Biochemist: A tyrosine on one of the target's helices meets two helices of this 87-residue minibinder. The target is a DUF6922 domain-containing protein from Eubacteriales.

Target sequence: MDGRYKIPVWLYSLFWDVNPREVDLSRNSTLVIERVLNEGDQKALKWLFRTYTEDEIRQAVLHSRSLSLKTARCWQNYFNLKEEAMRCFGMYSTGPATSYSPEL

Starting binder: SSEERERFLKRHIEAFERAAANGEAHPDYGPAAREALLGTAFFVEKMADRTRAAGERLSPEAKKLLRQLIRNLASVGIETPLAKFLN

Here is the predicted structure of the unmutated complex.
């Protein structure tokens, strides 16, 4: 379990806000995927795509609250996803084009 | 299964076409679209590696689809080691 489900040491700098030794690749998959998609270099992206399945990446894209706009639009288009299915678009304060907010 | 691999490859060819069209329509998204196209190459490489590790080979139809995907990726400047799986 230890080596198979742990962040490689060379990626630790992407996880400044937690103890990277305690990040589990399965349990914390959305965090790992969103962080690498947002901030990873090409080496990190290659590792990500070899580590996770397409479906795991798609699920993280759907459930992430913090994808950058450019990253979100890229993967929305690739997976042919509706904007309202992606949690990150509901988290932006851009107005209620597809969500409710009459007084907020 | 061989049918699953063919569906997988067809789906990725369609995703490539969507990403290429989006990059043409929105040039400022081009670099981000390239990340997804790079991901396509790795998703397909992983499937092909698993196939060979299981002692299996891609069907003739899957090889045809893979050849199409390799040409599509090359047309946008993405070189991949996928050609080794055609043999």
């Amino acid at each position: 379990m230890d080596g198979r489900y742990k962040i490689p040491v060379w990626l630790y700098s992407l996880f400044w806000d937690v103890n990277p030794r305690e990040v589990d690749l399965s349990r914390n998959s959305t965090l790992v995927i969103e962080r690498v998609l947002n901030e990873g270099d090409q080496k990190a992206l290659k590792w990500l795509f070899r580590t996770y399945t397409e479906d795991e990446i798609r699920q993280a894209v759907l459930h992430s609250r913090s994808l950058s706009l450019k990253t979100a639009r890229c993967w929305q288009n690739y997976f042919n996803l509706k904007e309202e299915a992606m949690r990150c678009f509901g988290m932006y304060s851009t107005g209620p084009a597809t969500s409710y907010s009459p007084e907020l | 299964s061989s049918e699953e691999r063919e569906r997988f490859l067809k789906r990725h060819i369609e995703a490539f076409e969507r990403a290429a069209a989006n990059g043409e329509a929105h040039p400022d998204y081009g670099p981000a679209a390239r990340e997804a196209l790079l991901g396509t190459a790795f998703f397909v490489e992983k499937m092909a590696d698993r196939t060979r590790a299981a002692g299996e080979r891609l069907s003739p139809e899957a090889k045809k689809l893979l050849r199409q995907l390799i040409r599509n990726l090359a047309s946008v400047g993405i070189e991949t080691p996928l050609a080794k799986f055609l043999n």

Structural biologist: That tyrosine is Y78, and it faces binder helices 1 and 2. The structures and binding effects here may be plausible, but all are computed and none is measured.

Biochemist: Binder A19, in helix 1, only grazes target N77 and Y78. Is binding gained or reduced with A19V?

Structural biologist: Gained, by a large predicted margin. Valine rests against both residues, and its extra methyl groups probably fill space that alanine leaves empty. A19V is carried forward.

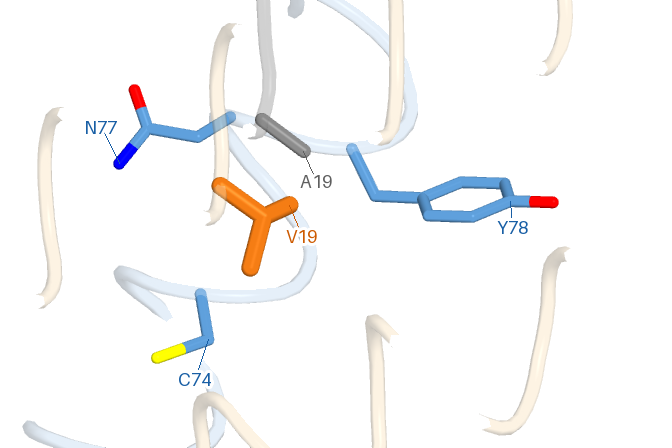
A19V beside target C74, N77 and Y78, with the old side chain gray, the new one orange and target residues blue. Dashes in these pictures mark polar contacts in a single prediction; the discussion ignores those that don't recur across predictions.

Biochemist: In helix 2, A33 brushes target C74, and F42 lies against target L45, K46 and F49. Is A33F with F42W better, worse or equivalent?

Structural biologist: A much worse binder, as modelled. F33 contacts target C74 and W42 adds target Q42, but binder E35 loses its hydrogen bond to target W75. The added bulk may shift the helix, though neither change can be blamed alone.

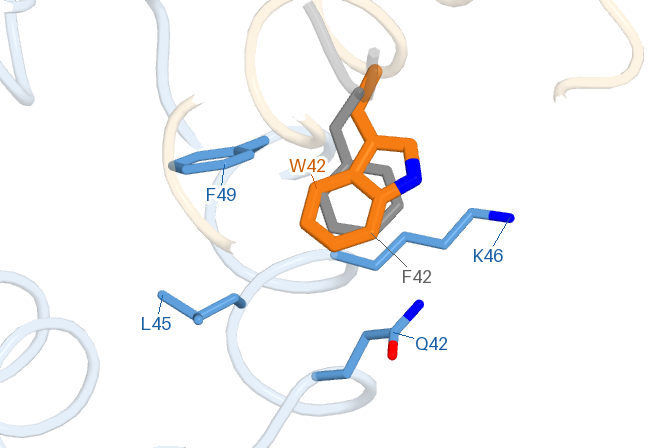
F42W with target Q42, L45, K46 and F49.

Biochemist: G39, also in helix 2, hardly reaches target F49, W75 and Y78. Does G39L improve the binder?

Structural biologist: It appears not; predicted binding worsens sharply. Leucine meets target Q42, L45, K46, F49 and W75, while binder H12 and E35 lose contacts. Glycine probably allows a close approach that leucine obstructs.

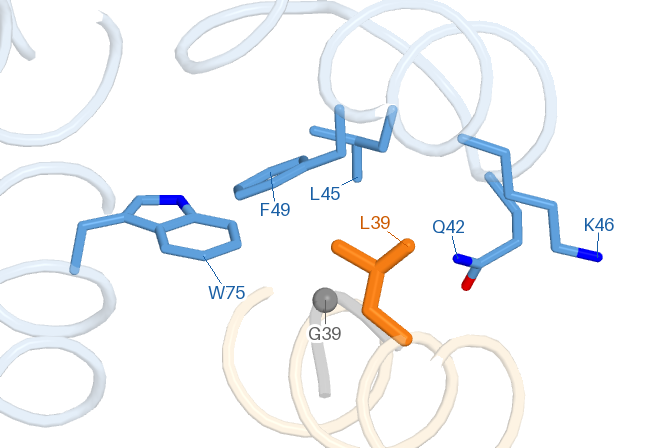
G39L among target Q42, L45, K46, F49 and W75.

Biochemist: Its neighbour T40 leans on target Y78. With T40V, is binding increased, decreased or unchanged?

Structural biologist: Greatly increased, in the prediction. Valine keeps that contact and binder A36 regains the same ring, although binder R11 loses its salt bridge to target E54. A methyl in place of a hydroxyl likely suits the aromatic surface without adding much bulk. T40V joins A19V.

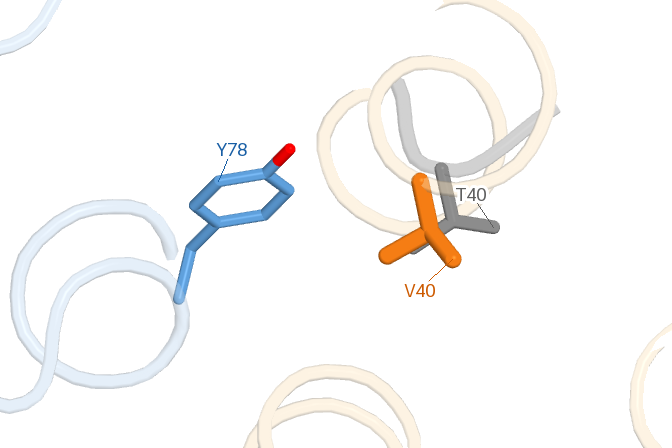
T40V next to target Y78.

Biochemist: Binder V19 contacts target N77 and Y78, and F42 contacts target K46 and F49. Does V19L with F42W lose or gain affinity relative to the best design so far?

Structural biologist: It loses a great deal of predicted affinity. Leucine trades target N77 for C74, tryptophan adds target L45, and binder E35 leaves target L37 and W75. Either larger side chain could be disturbing the fit.

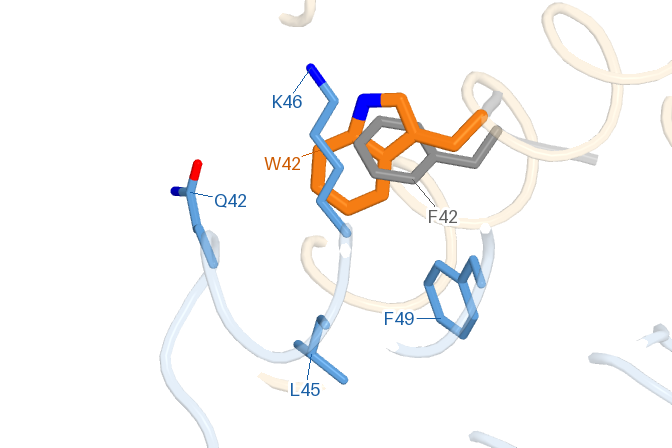
F42W beside target Q42, L45, K46 and F49.

Biochemist: On helix 2, A36 sits against target W75 and Y78, and L38 against target Q42. Is binding gained or reduced with A36S and L38Q?

Structural biologist: Reduced, and the computed drop is large. Serine adds a hydrogen bond to target W75, while glutamine nearly loses target Q42. Burying a hydroxyl may cost more than the bond repays, or leucine's packing may be missed.

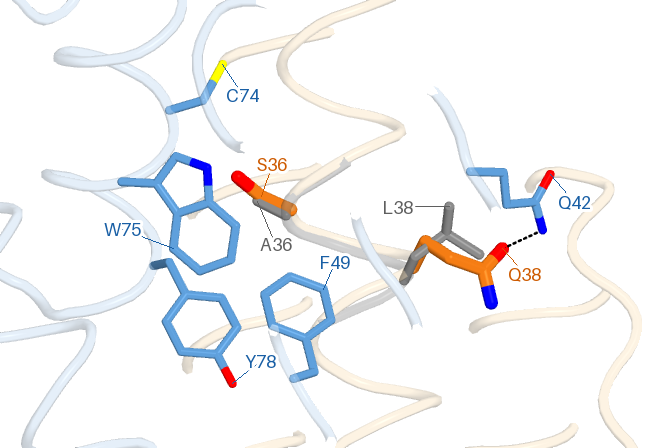
A36S and L38Q with target Q42, F49, C74, W75 and Y78.

Biochemist: N22, in helix 1, touches target N77. How does N22Y rate: better, worse or equivalent?

Structural biologist: Equivalent, by prediction. Tyrosine also reaches target R73, but binder E35 loses its hydrogen bond to target W75, so the effects may cancel. N22 stays.

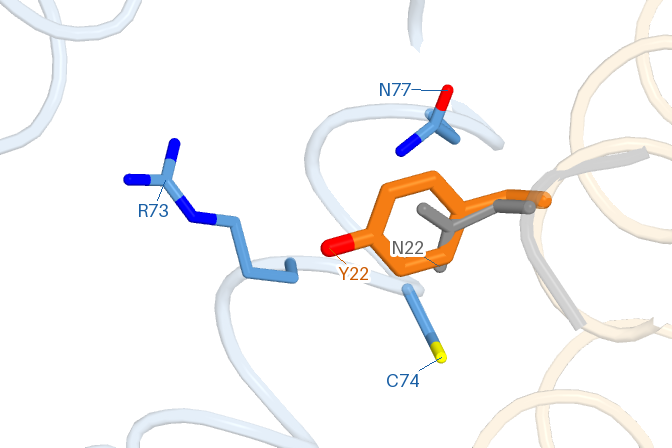
N22Y near target R73, C74 and N77.

Biochemist: Y29, in helix 2, lies along target K70, R73 and C74, while G39 skims target F49, W75 and Y78. Is the binder improved by Y29F with G39Y?

Structural biologist: It appears not; the prediction is far worse, with no reliable bound arrangement from which to read contacts. Crowding at binder position 39 would agree with G39L, but Y29F may contribute.

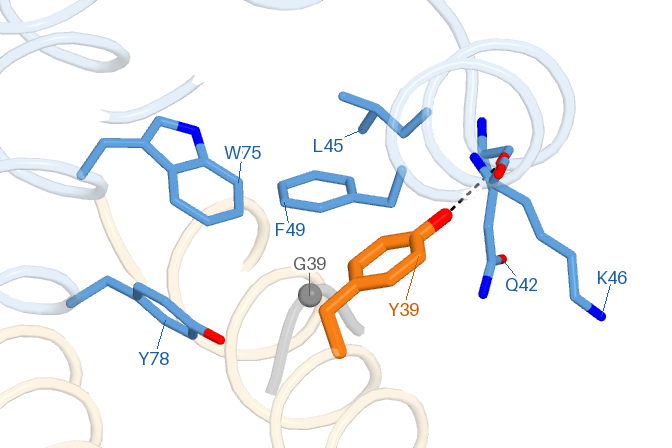
G39Y with target Q42, L45, K46, F49, W75 and Y78.

Biochemist: Return to binder N22, against target N77. Classify binding with N22Q as increased, decreased or unchanged.

Structural biologist: Essentially unchanged, as computed. Glutamine hydrogen-bonds to target N77 and the R73 backbone, and touches target C74. Those bonds may merely replace bonds to water. The change is not kept.

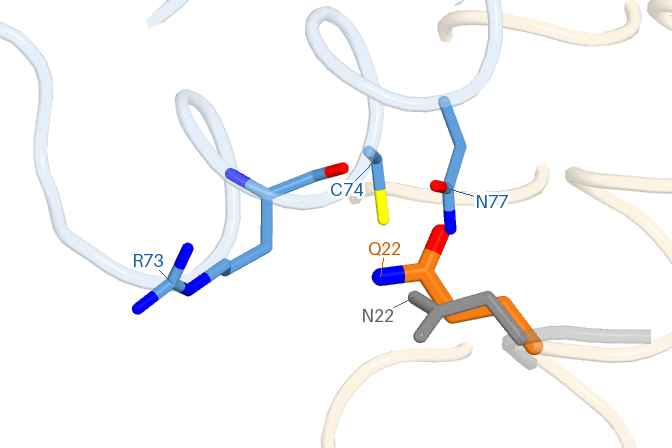
N22Q beside target R73, C74 and N77.

Biochemist: Binder V40 rests on target Y78. Does V40W lose or gain affinity?

Structural biologist: It is predicted to lose heavily, and no dependable placement of the binder emerges. Threonine and valine both fit here, so tryptophan is probably too large.

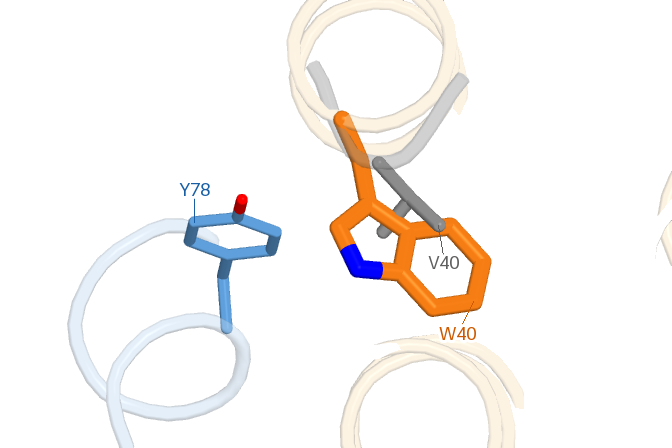
V40W and target Y78.

Biochemist: Binder F42 covers target K46 and F49. Is binding gained or reduced with F42I?

Structural biologist: Neither; predicted binding is about level. Isoleucine keeps both partners and adds target R50, which suggests that a hydrophobic side chain can serve here without a ring. F42 remains.

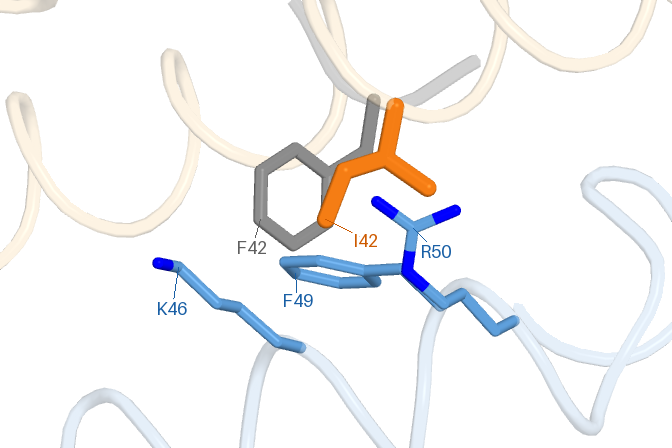
F42I alongside target K46, F49 and R50.

Biochemist: A15, in helix 1, abuts target Y78. Does A15V make a better, worse or equivalent binder?

Structural biologist: An equivalent one, in the model. Valine still meets that tyrosine, while contacts elsewhere come and go, including the loss of binder V19's with target N77. There may be little empty space left to fill. A15 stays.

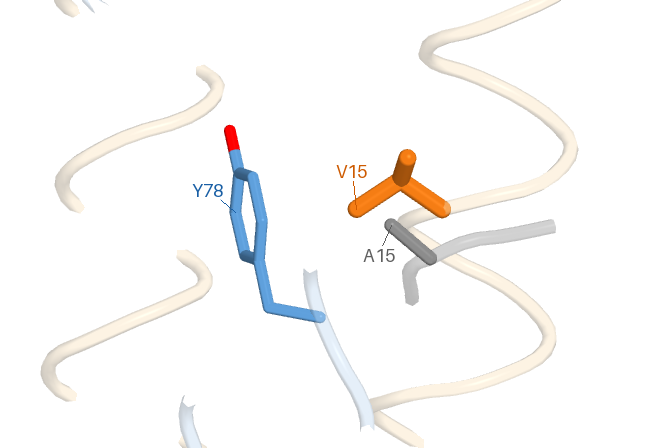
A15V next to target Y78.

Biochemist: R18, in helix 1, hydrogen-bonds to the target backbone at N77 and Y78 and touches N80. E35, in helix 2, contacts target L37 and L45 and hydrogen-bonds to W75. Do R18T and E35Y together improve the binder?

Structural biologist: It appears not; computed binding worsens. Tyrosine bonds to the target backbone at V36, G40 and D41, but threonine merely touches target N77. Losing arginine's reach may outweigh the new bonds, though this round cannot separate the changes.

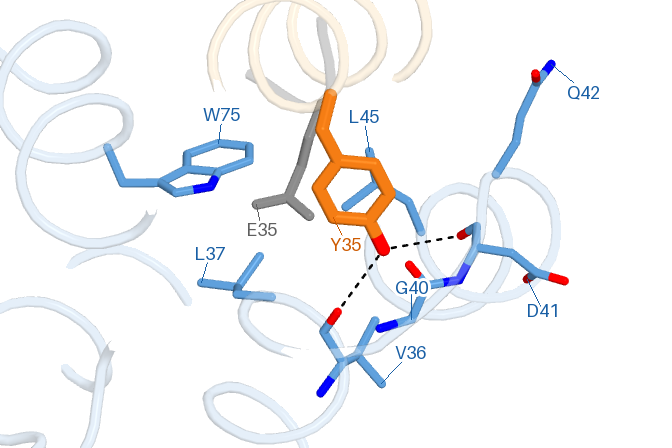
E35Y among target V36, L37, G40, D41, L45 and W75.

Biochemist: Binder F42 lies on target K46 and F49. The binder's own K46, in helix 2, hydrogen-bonds to the target backbone at F49 and Y52. With F42W and K46W, is binding increased, decreased or unchanged?

Structural biologist: Decreased, according to the prediction. W42 contacts target F49 and R50 and bonds to the F49 backbone, but W46 finds no lasting partner. Lysine likely suits the carbonyls at the end of that target helix, although F42W may share the blame.

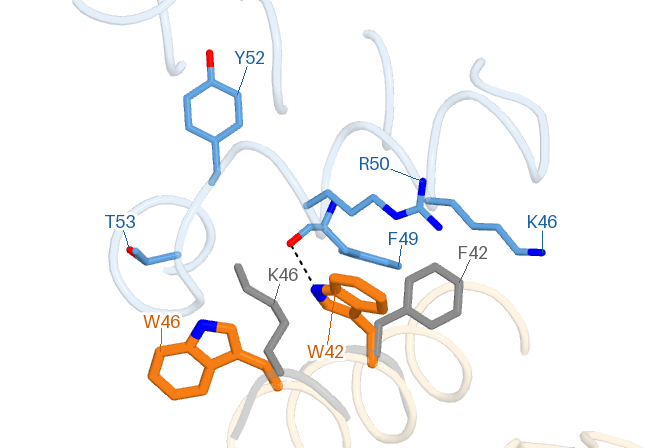
F42W and K46W with target K46, F49, R50, Y52 and T53.

Biochemist: Binder N22 still touches target N77. Does N22F lose or gain affinity against the best design so far?

Structural biologist: Neither gain nor loss is predicted. The ring spreads over target R73, C74 and N77, while binder E35 loses contacts. As with tyrosine and glutamine, extra contact here seems to buy little, and N22 is retained.

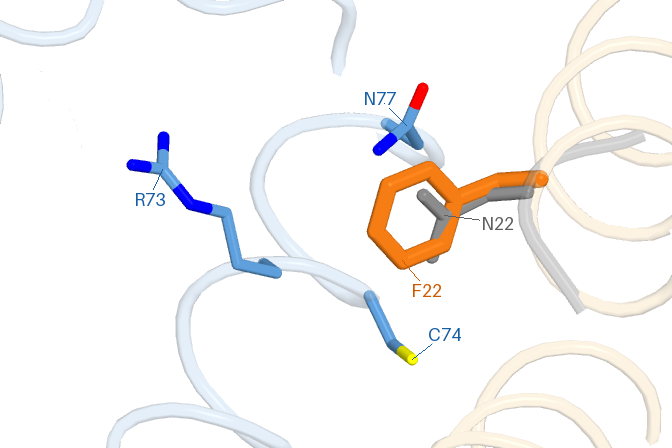
N22F near target R73, C74 and N77.

Biochemist: D28, in helix 2, sits against target K70, and binder E35 meets target L37, L45 and W75. Is binding gained or reduced with D28W and E35L?

Structural biologist: Much reduced, as modelled. Tryptophan scarcely reaches target K70, and leucine keeps only target L45. Removing a negative charge beside lysine could hurt, as could the sparser packing at binder position 35.

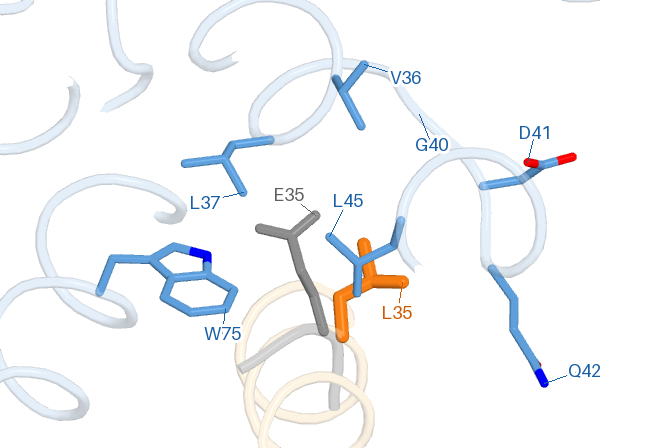
E35L with target L37, D41, L45 and W75.

Biochemist: Binder A15 touches target Y78, and A33 just skirts target C74. Evaluate A15D with A33L: better, worse or equivalent?

Structural biologist: Far worse in predicted binding, and the complex is too uncertain to assign contacts. A charge pressed against the tyrosine or crowding by leucine could each be responsible.

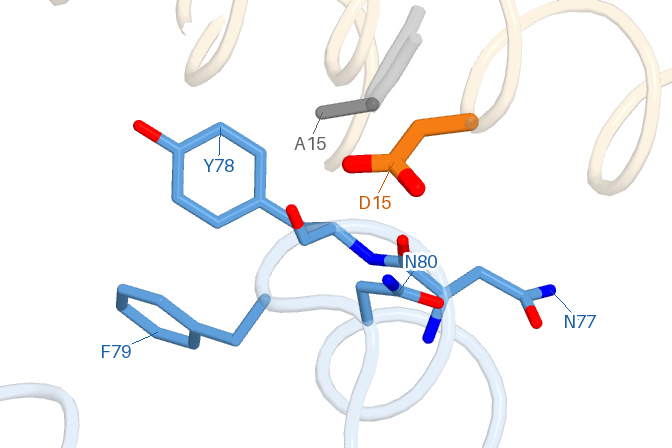
A15D and target N77, Y78, F79 and N80.

Biochemist: Binder E35 contacts target L37, L45 and W75, and F43, further along helix 2, contacts target F49, T53, E54 and I57. Is the binder improved by E35M with F43A?

Structural biologist: It appears so; predicted binding is better. Methionine lies against target D41 and L45, and alanine keeps only target F49. Removing a negative charge near target D41 may help, but the contacts do not readily explain the gain, and neither change is tested alone. Both are kept.

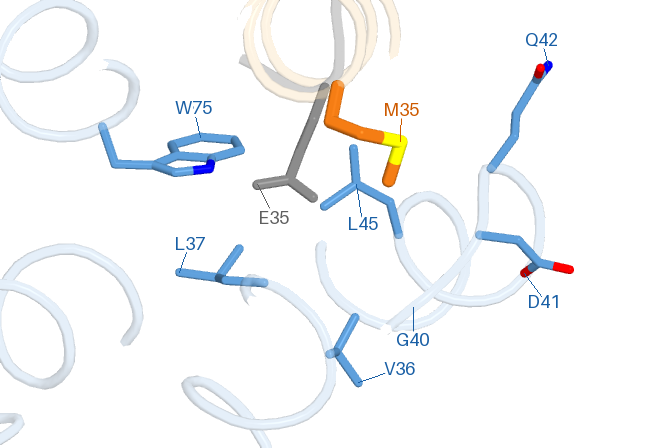
E35M among target L37, G40, D41, L45 and W75.

Biochemist: Which design comes out best overall?

Structural biologist: The one carrying A19V, E35M, T40V and F43A. It is predicted to bind far better than the start, with a confidently modelled interface.

Final binder: SSEERERFLKRHIEAFERVAANGEAHPDYGPAARMALLGVAFAVEKMADRTRAAGERLSPEAKKLLRQLIRNLASVGIETPLAKFLN

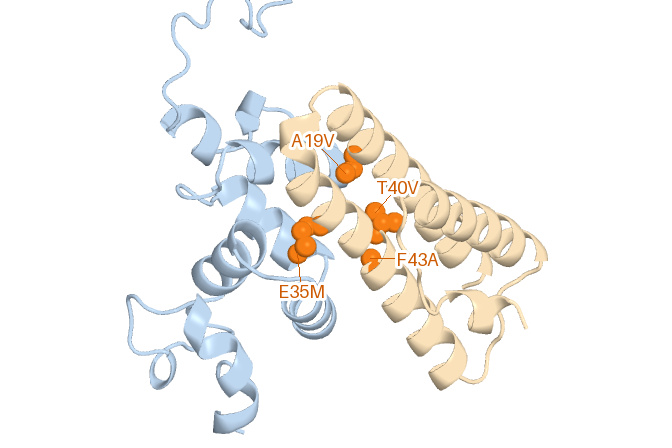
The whole final complex, with the target pale blue, the binder pale orange and side chains that differ from the start as orange spheres.

Biochemist: What does this target want from a binder?

Structural biologist: The predictions favor compact nonpolar side chains around target Y78: valine at binder positions 19 and 40, and alanine or valine at 15. Along helix 2, they favor keeping A36 and G39 small beside target W75, with leucine at 38, phenylalanine or isoleucine at 42 against target F49, and M35 paired with A43. Binder R18 and K46 supply hydrogen bonds to the target backbone and look worth keeping, while position 22 accepts several side chains without benefit.

They disfavor bulk at binder position 39 and tryptophan at 40. With less certainty, because the changes come in pairs, they also argue against a charge at 15, leucine at 19, large residues at 33, polar ones at 36 and 38, and tryptophan at 28, 42 or 46. A close fit appears to matter more here than extra contacts.